# Nanobody changes against a Mucispirillum MerR family transcriptional regulator

Target, the regulator (possibly a single domain of it): MIDKFYKIGEVSKMLDLPASTLRYWENQFKQLKPVKSTGGQRFYTSKHIYLLEQLKDMLHNERYTIEGAKQRIKEIIANKENAEIKAEVNNSSITENTETNPYSKEELKNELKEILLLLQ

Starting nanobody, with residues numbered sequentially: QVQLQESGGGLVQPGGSLRLSCAASGLTISRNELSWYRQAPGKERELVATTYGSGGFTQYADSVKGRFTISRDNAKNTVSLQMNSLKPEDTAVYYCNLEKFTFTSSENYWGQGTQVTVSS

Co-folded model of the target and the binder:
């Protein structure tokens, strides 16, 4: 059984975002394309909601443009793969200095900060 | 080390109630998808209830709607399932599941299960 699906109105309320904003972001990000029923109703998975939360933080809290967010997501994905390789070698025992922490903002930065530290 | 531990199962008469609890250690449950599954003898494991995100959005299988309530306590790092108006067909091993998302993947964690038996 795999019916952990959310309708656009539920996601809109959950994330405090207008449905029009969700539809716009769907068109900008391939990863956000919802599952559509035969009647054309949009259904979102929990993974979509996770991605929408990350995107909301980038665009609203970090002031990324849409293109900036696309580039940043590509960097995070590429750097996570490299960080996983380095973590295997280093056993996660080596970290870089973080005294200049421009990432003291919200939850979006927590994941990004972890990835950044692993790549240095 | 992520671990999930269920408790609260037992023997109950039809029409009775039980409250299951799932304690998580090794990560915080906020912002993760938490679910209860069940598996009766000789049947496939099925989704019973799920809750997502800090907003507590919930979904239920049709067979338990109106009778079961999923809830979470982020401060205690637990998720619970209140089961009312229990029927013999609710007899199963109940499993707690946590799904943790990243941009590229997800990881699933399972508890060992707790037995619920509804019998006169």
């Amino acid at each position: 059984m795999i019916d952990k699906f959310y309708k656009i109105g539920e996601v809109s309320k959950m994330l405090d975002l207008p449905a029009s904003t969700l539809r716009y972001w769907e068109n900008q990000f391939k990863q956000l394309k919802p599952v559509k029923s035969t009647g054309g109703q949009r259904f979102y998975t929990s993974k979509h909601i996770y991605l929408l939360e990350q995107l909301k933080d980038m665009l609203h809290n970090e002031r990324y443009t849409i293109e900036g967010a696309k580039q940043r997501i590509k960097e995070i994905i590429a750097n996570k793969e490299n960080a996983e390789i380095k973590a295997e070698v280093n056993n996660s025992s080596i970290t870089e200095n973080t005294e200049t922490n421009p990432y003291s903002k919200e939850e979006l930065k927590n994941e990004l900060k972890e990835i950044l530290l692993l790549l240095q | 080390q992520v671990q999930l531990q269920e408790s609260g199962g037992g023997l109950v008469q039809p029409g009775g109630s039980l409250r299951l609890s799932c304690a998580a250690s090794g990560l915080t449950i906020s912002r993760n998808e938490l679910s209860w599954y069940r598996q009766a003898p000789g049947k496939e494991r099925e989704l019973v209830a799920t809750t997502y995100g800090s907003g507590g959005f919930t979904q239920y299988a049709d067979s338990v709607k109106g009778r079961f309530t999923i809830s979470r306590d982020n401060a205690k790092n637990t998720v619970s399932l209140q089961m009312n108006s229990l029927k013999p067909e609710d007899t199963a091993v109940y499993y707690c599941n946590l799904e943790k998302f990243t941009f590229t993947s997800s990881e699933n964690y399972w508890g060992q299960g707790t037995q619920v038996t509804v019998s006169s």

Every structure and effect on binding below is a model's prediction, and none was measured.

## Y52L/Q59H/F101M

For the binder carrying Y52L/Q59H/F101M, predicted association was disfavored relative to the starting design, which remained the template. In CDR2, Tyr52 had rested against target Met14 and Ile49 and hydrogen-bonded to Glu53 and the Tyr50 backbone, while Gln59 bonded to the target's Phe5 backbone. Phe101 in CDR3 had covered target Ser46, Lys47 and Tyr50. The mutant could not be placed reliably, so the cost of removing two rings could only be suspected.

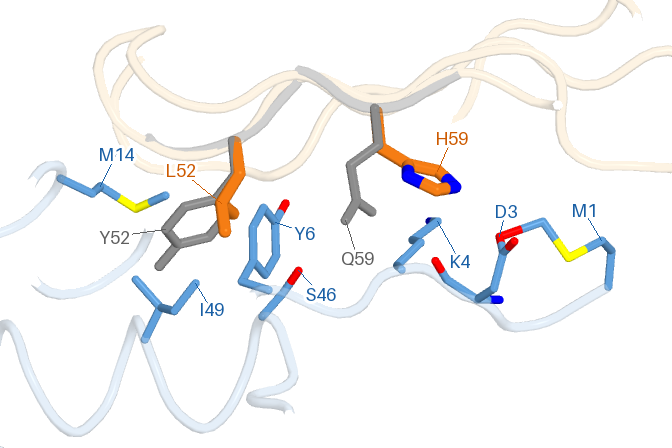
Y52L/Q59H overlaid on the earlier pose near target Lys4, Tyr6, Met14 and Ile49, with old side chains gray, new ones orange and target residues blue. These views use one predicted model apiece and draw its polar contacts as dashes; the text counts only contacts that most of the models share.

## F57W

Binding after F57W was predicted to be much stronger, making this the template. Phe57 in CDR2 had touched target Tyr6 and the helical residues Glu10 and Met14. Tryptophan kept these and reached Lys13, probably because its larger ring covered more of the helix face. The binder also shifted: Arg31 gained a salt bridge to target Glu53 and Phe101 met target Tyr6 and Ile49, while Glu33 and Ser35 lost hydrogen bonds.

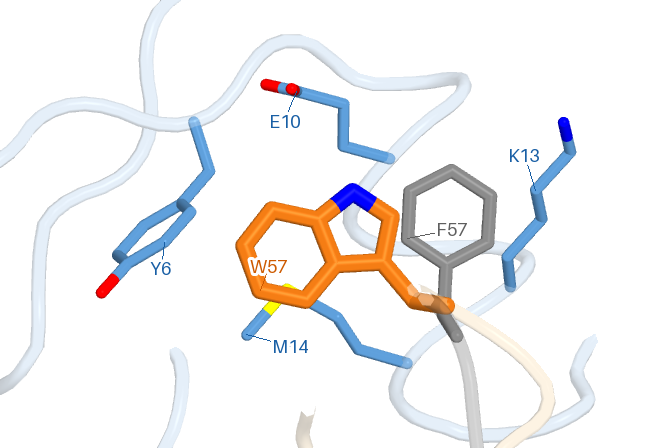
F57W beside target Tyr6, Glu10, Lys13 and Met14, with the old binder overlaid on the new pose.

## R31M/F103W

Judged against the template, R31M/F103W conferred essentially no change in predicted binding and was not kept. Met31 in CDR1 still touched target Glu53 but lacked arginine's salt bridges to Glu53 and Asp57. Trp103 in CDR3 retained phenylalanine's contacts with target Lys47, Tyr50, Leu51 and Ile77, losing Lys80. Either both changes were tolerated or they offset each other.

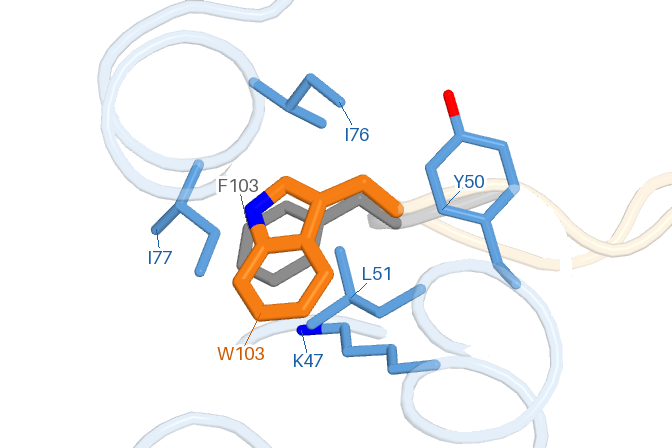
F103W among target Lys47, Tyr50, Leu51 and Ile77, with the old binder overlaid on the new pose.

## Y52Q

Predicted affinity for the Y52Q mutant went down, so it was dropped. Glutamine touched target Tyr6 and Met14 but lost Ile49 and the hydrogen bond to Glu53, and the shifted pose pulled binder Trp57 off target Lys13. The site seemed to suit tyrosine's combination of a ring for nonpolar neighbors and a hydroxyl for the carboxylate.

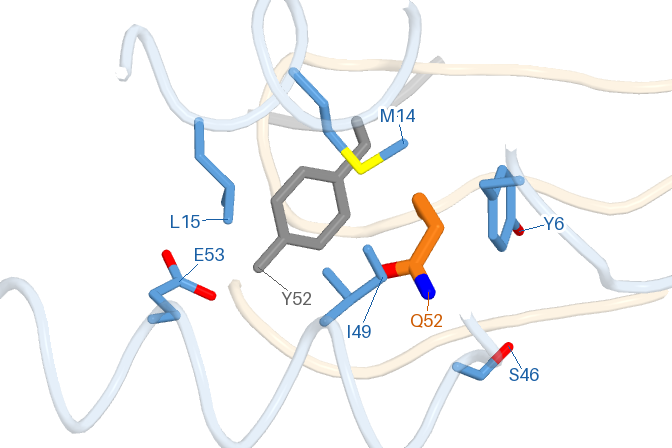
Y52Q near target Tyr6, Met14, Ile49 and Glu53.

## Y52F/F103K/S106T

For the Y52F/F103K/S106T mutant, binding probably deteriorated sharply, and the template stood. No dependable complex emerged. Phe52 lacked the hydroxyl for target Glu53, and Lys103 put a positive charge between target Lys47 and Lys80, so either could have hurt. Ser106 in CDR3 had only grazed the target.

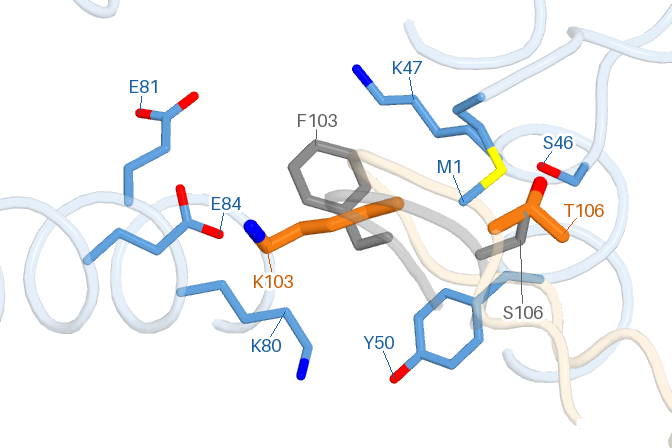
F103K/S106T overlaid on the earlier pose near target Ser46, Lys47, Tyr50 and Lys80.

## T102Y

With T102Y, predicted association was less favorable than for the template, which was retained. Thr102 in CDR3 had hardly met the target. Tyr102 touched target Lys86 and bonded through its backbone to Lys47, but binder Phe101, Phe103 and Thr104 each lost a contact. Accommodating the ring may have displaced the loop.

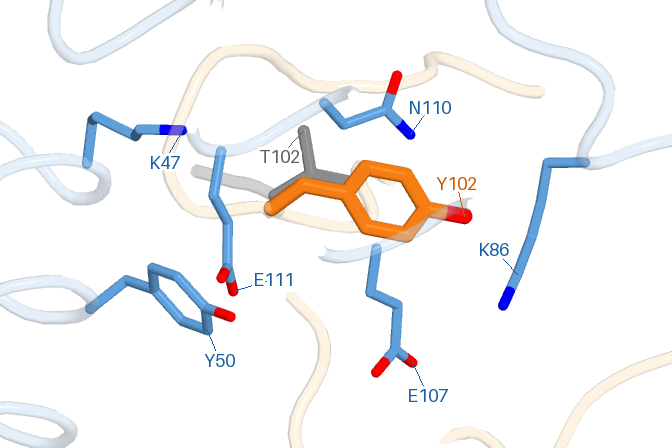
T102Y near target Lys47, Tyr50 and Lys86, with the old binder overlaid on the new pose.

## Y52H/F103A

Modelled binding after Y52H/F103A was much weaker, and the pair was discarded. His52 held target Met14 but lost Ile49 and Glu53. Ala103 kept only target Tyr50 and Lys80, presumably being too short for the hydrophobic Leu51 and Ile77. A new backbone hydrogen bond from binder Gly55 to target Met14 evidently did not compensate.

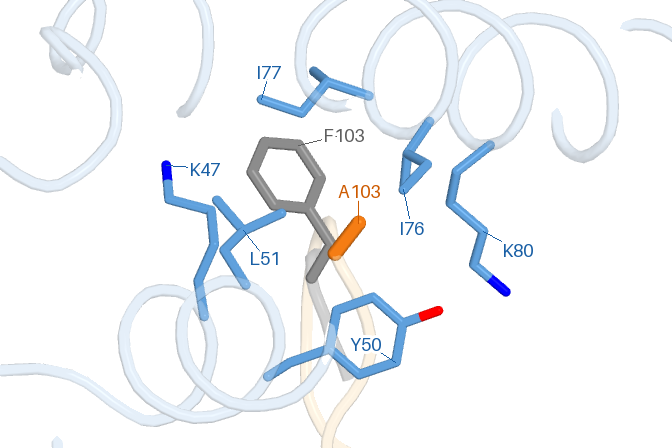
F103A facing target Lys47, Tyr50, Leu51, Ile77 and Lys80.

## W57F/F101L/T104V

Compared with the template, W57F/F101L/T104V conferred greatly diminished predicted binding and was set aside. Phe57 lost target Tyr6 and Lys13, while Leu101 lost Tyr6 and Ser46, keeping only Ile49. Val104 in CDR3 added target Lys80 to threonine's Glu84 contact. Undoing the helpful tryptophan likely explained part of the drop.

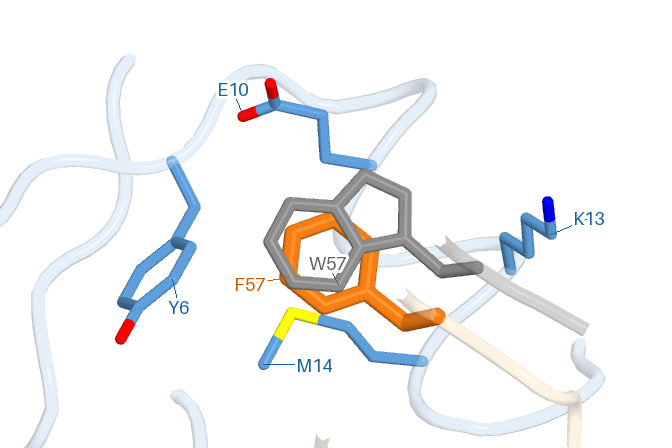
W57F beside target Tyr6, Glu10, Lys13 and Met14.

## Y52L/S106D

Predicted affinity for Y52L/S106D fell steeply, leaving the template in place. The binder adopted a different pose, with Leu52 against target Ser46 and Ile49, away from Met14 and Glu53. Asp106 formed a salt bridge with target Lys47, but an attractive new charge pair did not ensure a better interface.

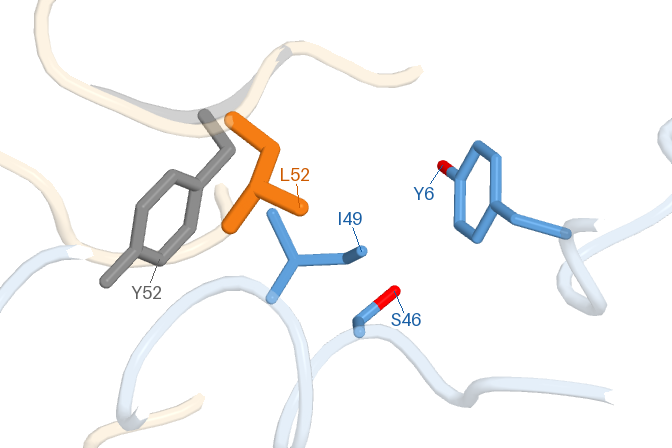
Y52L near target Tyr6, Ser46 and Ile49, with the old binder overlaid on the new pose.

## Y52W/F103V

For Y52W/F103V, binding probably worsened greatly, and neither change was kept. Trp52 added target Ser46 and Tyr50 to its neighbors but lost the Glu53 hydrogen bond. Val103 touched target Ile76 and Ile77 and bonded through its backbone to Lys47, giving up Tyr50, Leu51 and Lys80. Extra bulk at one site apparently could not cover these losses.

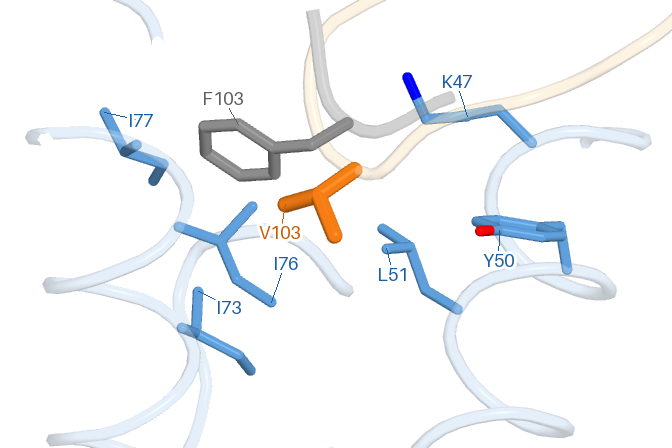
F103V near target Tyr50, Leu51, Ile76 and Ile77, with the old binder overlaid on the new pose.

## T104I

For the binder carrying T104I, predicted association was strongly disfavored, so the template held. Isoleucine left target Glu84 for Ile77 and Lys80. Although that looked like a reasonable hydrophobic match, the binder moved, separating Arg31 from target Glu53 and Phe101 from target Tyr6. The rearrangement may have outweighed the local gain.

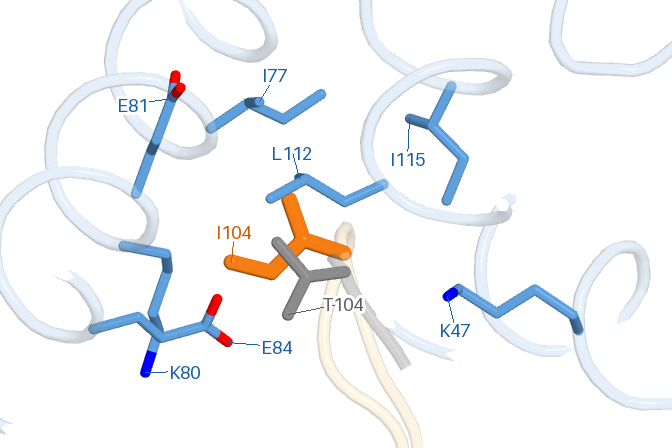
T104I near target Ile77, Lys80 and Glu84, with the old binder overlaid on the new pose.

## Y52H/F101I/F103L

Binding after Y52H/F101I/F103L was expected to be far weaker, and the mutant was dropped. Its position on the target was too uncertain to read contacts from. All three large rings facing the target's Ser46 to Glu53 stretch had been replaced by smaller groups, plausibly leaving too little surface to anchor it.

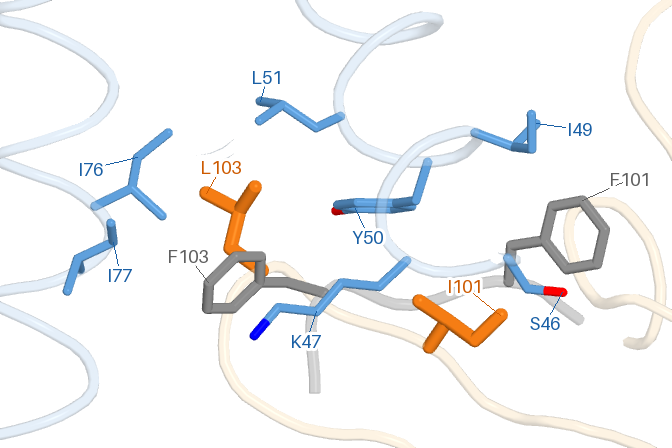
F101I/F103L near target Ser46, Ile49, Tyr50, Leu51 and Ile77.

## F101W

Against the template, F101W made no clear difference to predicted binding and was not adopted. Tryptophan kept target Tyr6, Ser46 and Ile49 and added Met14 as the pose shifted. There seemed to be room for a larger ring, but little reward.

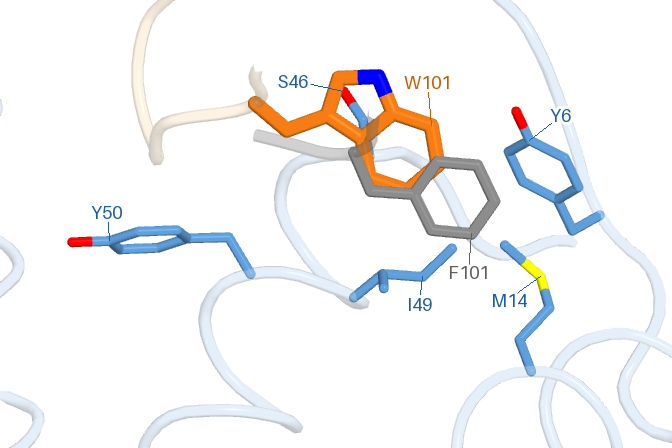
F101W among target Tyr6, Met14, Ser46 and Ile49.

## N32K/F103Y

Predicted affinity for N32K/F103Y went up, and this became the template. Position 32 in CDR1 made no lasting target contact before or after. Tyr103 kept all of phenylalanine's partners, and binder Ser106 gained a hydrogen bond to target Ser46. A hydroxyl might suit a patch edged by lysines, but the contacts neither explained the gain well nor showed which change produced it.

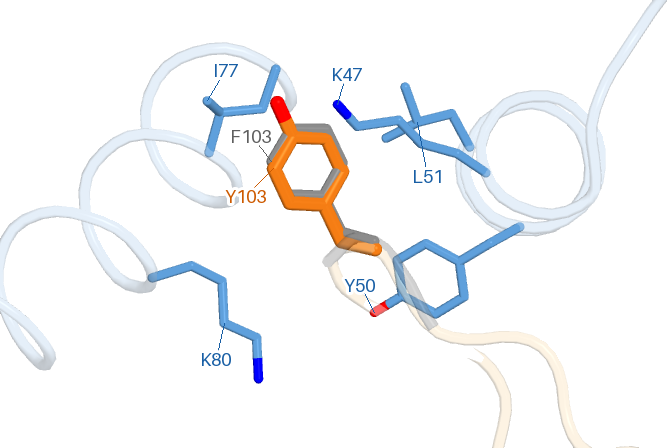
F103Y among target Lys47, Tyr50, Leu51, Ile77 and Lys80.

## E33W/Y103K

For E33W/Y103K, binding probably deteriorated severely, and the template stayed. No trustworthy arrangement was found. Glu33 in CDR1 had formed a salt bridge with target Lys4 and a hydrogen bond with Tyr6, and tryptophan removed that negative charge. Lys103 again replaced a ring with a positive charge near target lysines.

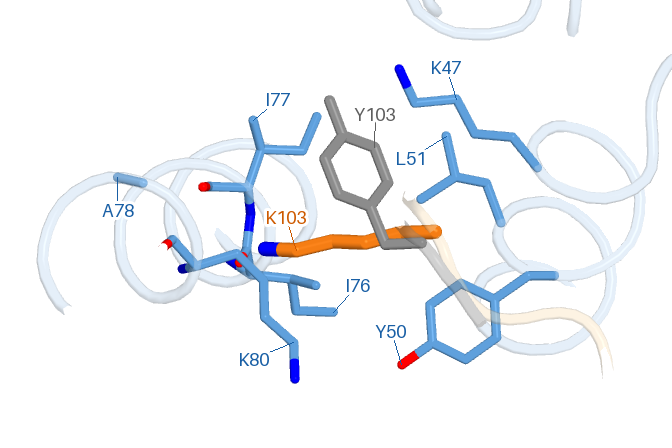
Y103K overlaid on the earlier pose near target Lys47, Tyr50, Leu51, Ile77 and Lys80.

## W57F/F101L

With W57F/F101L, predicted association was far less favorable, so the pair was not kept. Phe57 touched the same target residues as tryptophan, while Leu101 lost target Ser46, as did binder Ser106. The contacts changed little for so large a drop, suggesting that the area covered mattered as well as the partners.

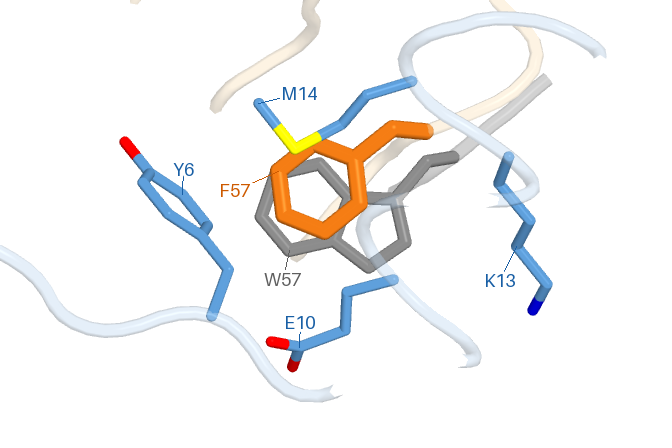
W57F against target Tyr6, Glu10, Lys13 and Met14.

## T102L

Modelled binding after T102L was about the same, and threonine stayed. Leu102 reached target Glu84 and binder Thr104 met target Lys80, while the bond from binder Ser106 to target Ser46 disappeared. Leucine beside a carboxylate presumably offered little, although it was better tolerated than tyrosine had been.

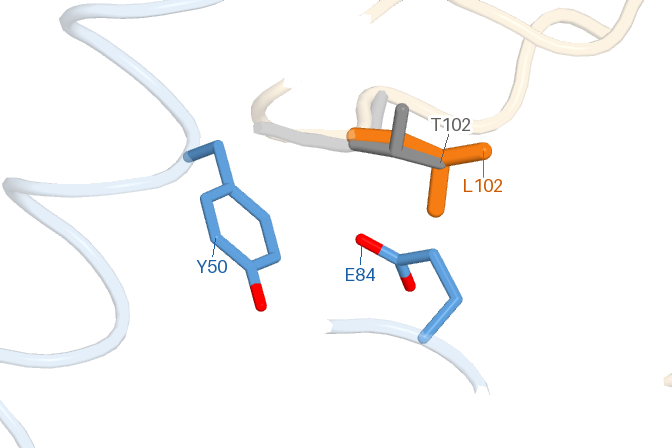
T102L near target Tyr50 and Glu84, with the old binder overlaid on the new pose.

## Y52W/G56R

Judged against the template, Y52W/G56R greatly reduced predicted binding and was discarded. Trp52 kept target Met14 and Ile49 but again missed Glu53. Arg56 in CDR2 formed a salt bridge with target Asp16, where glycine had merely brushed Lys13. The lost hydrogen bond, or the loss of glycine's backbone freedom, may have cost more.

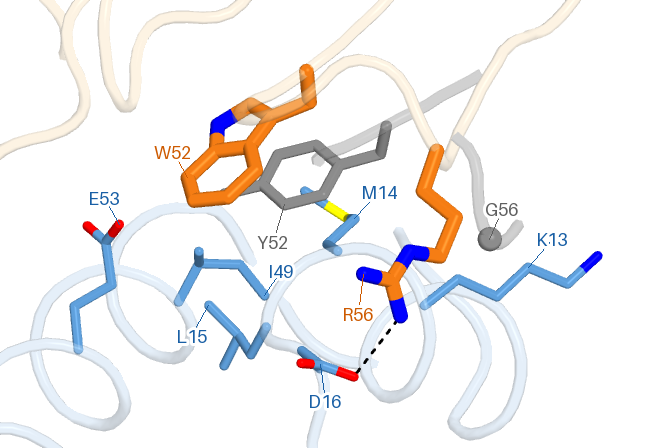
Y52W/G56R near target Met14, Asp16, Ile49 and Glu53.

## Q59R/T102S/T104Y

Predicted affinity for Q59R/T102S/T104Y rose, and it replaced the template. Gln59 had only skimmed target Glu10, whereas Arg59 formed a salt bridge with it and hydrogen-bonded to the Phe5 backbone. Tyr104 lay against target Ile77 and bonded to its backbone, which Ile104 had not done. Ser102 remained peripheral. Binder Tyr103 lost target Lys80 and Ser106 lost its hydrogen bond. The arginine and new tyrosine were plausible contributors, but neither was tested alone.

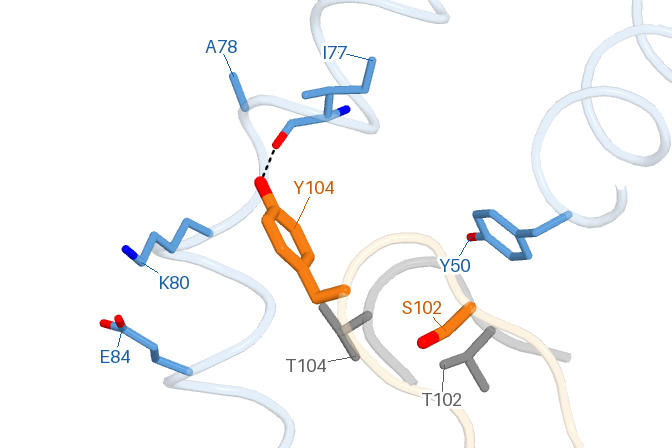
T102S/T104Y near target Tyr50, Ile77, Lys80 and Glu84.

## The resulting design

The best design overall carried N32K/F57W/Q59R/T102S/F103Y/T104Y. It had a confidently modelled interface and was predicted to bind far better than the starting nanobody.

Its sequence: QVQLQESGGGLVQPGGSLRLSCAASGLTISRKELSWYRQAPGKERELVATTYGSGGWTRYADSVKGRFTISRDNAKNTVSLQMNSLKPEDTAVYYCNLEKFSYYSSENYWGQGTQVTVSS

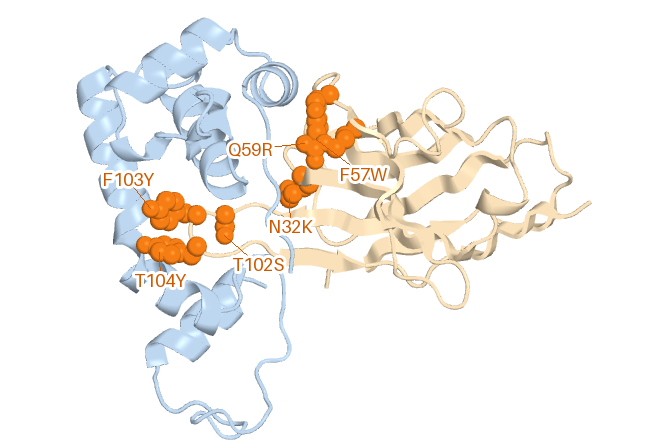
The final complex, with the target pale blue, the binder pale orange and side chains that differ from the start as orange spheres.

## What this target wants

The predictions favored aromatic side chains on the target's helices. Binder Trp57, over target Tyr6, Glu10, Lys13 and Met14, was the only gain traced to a single change. Position 52 favored tyrosine, touching target Met14 and Ile49 while bonding to Glu53. Every mutant replacing it fared worse, though only glutamine was tested alone. Position 101 accepted phenylalanine or tryptophan against target Ser46 and Ile49, and position 103 suited a ring against target Lys47, Tyr50, Leu51 and Ile77.

Around this core, the favored design paired binder Glu33 and Glu99 with target Lys4, Arg59 with target Glu10, and Tyr104 with target Ile77. Arg31 paired with target Glu53 and Asp57, but may have been dispensable.

The predictions argued against tyrosine at 102 and isoleucine at 104 and, from combined changes only, against non-aromatic residues at 101 or 103. They did not favor mutants that gained a peripheral salt bridge while giving up Tyr52.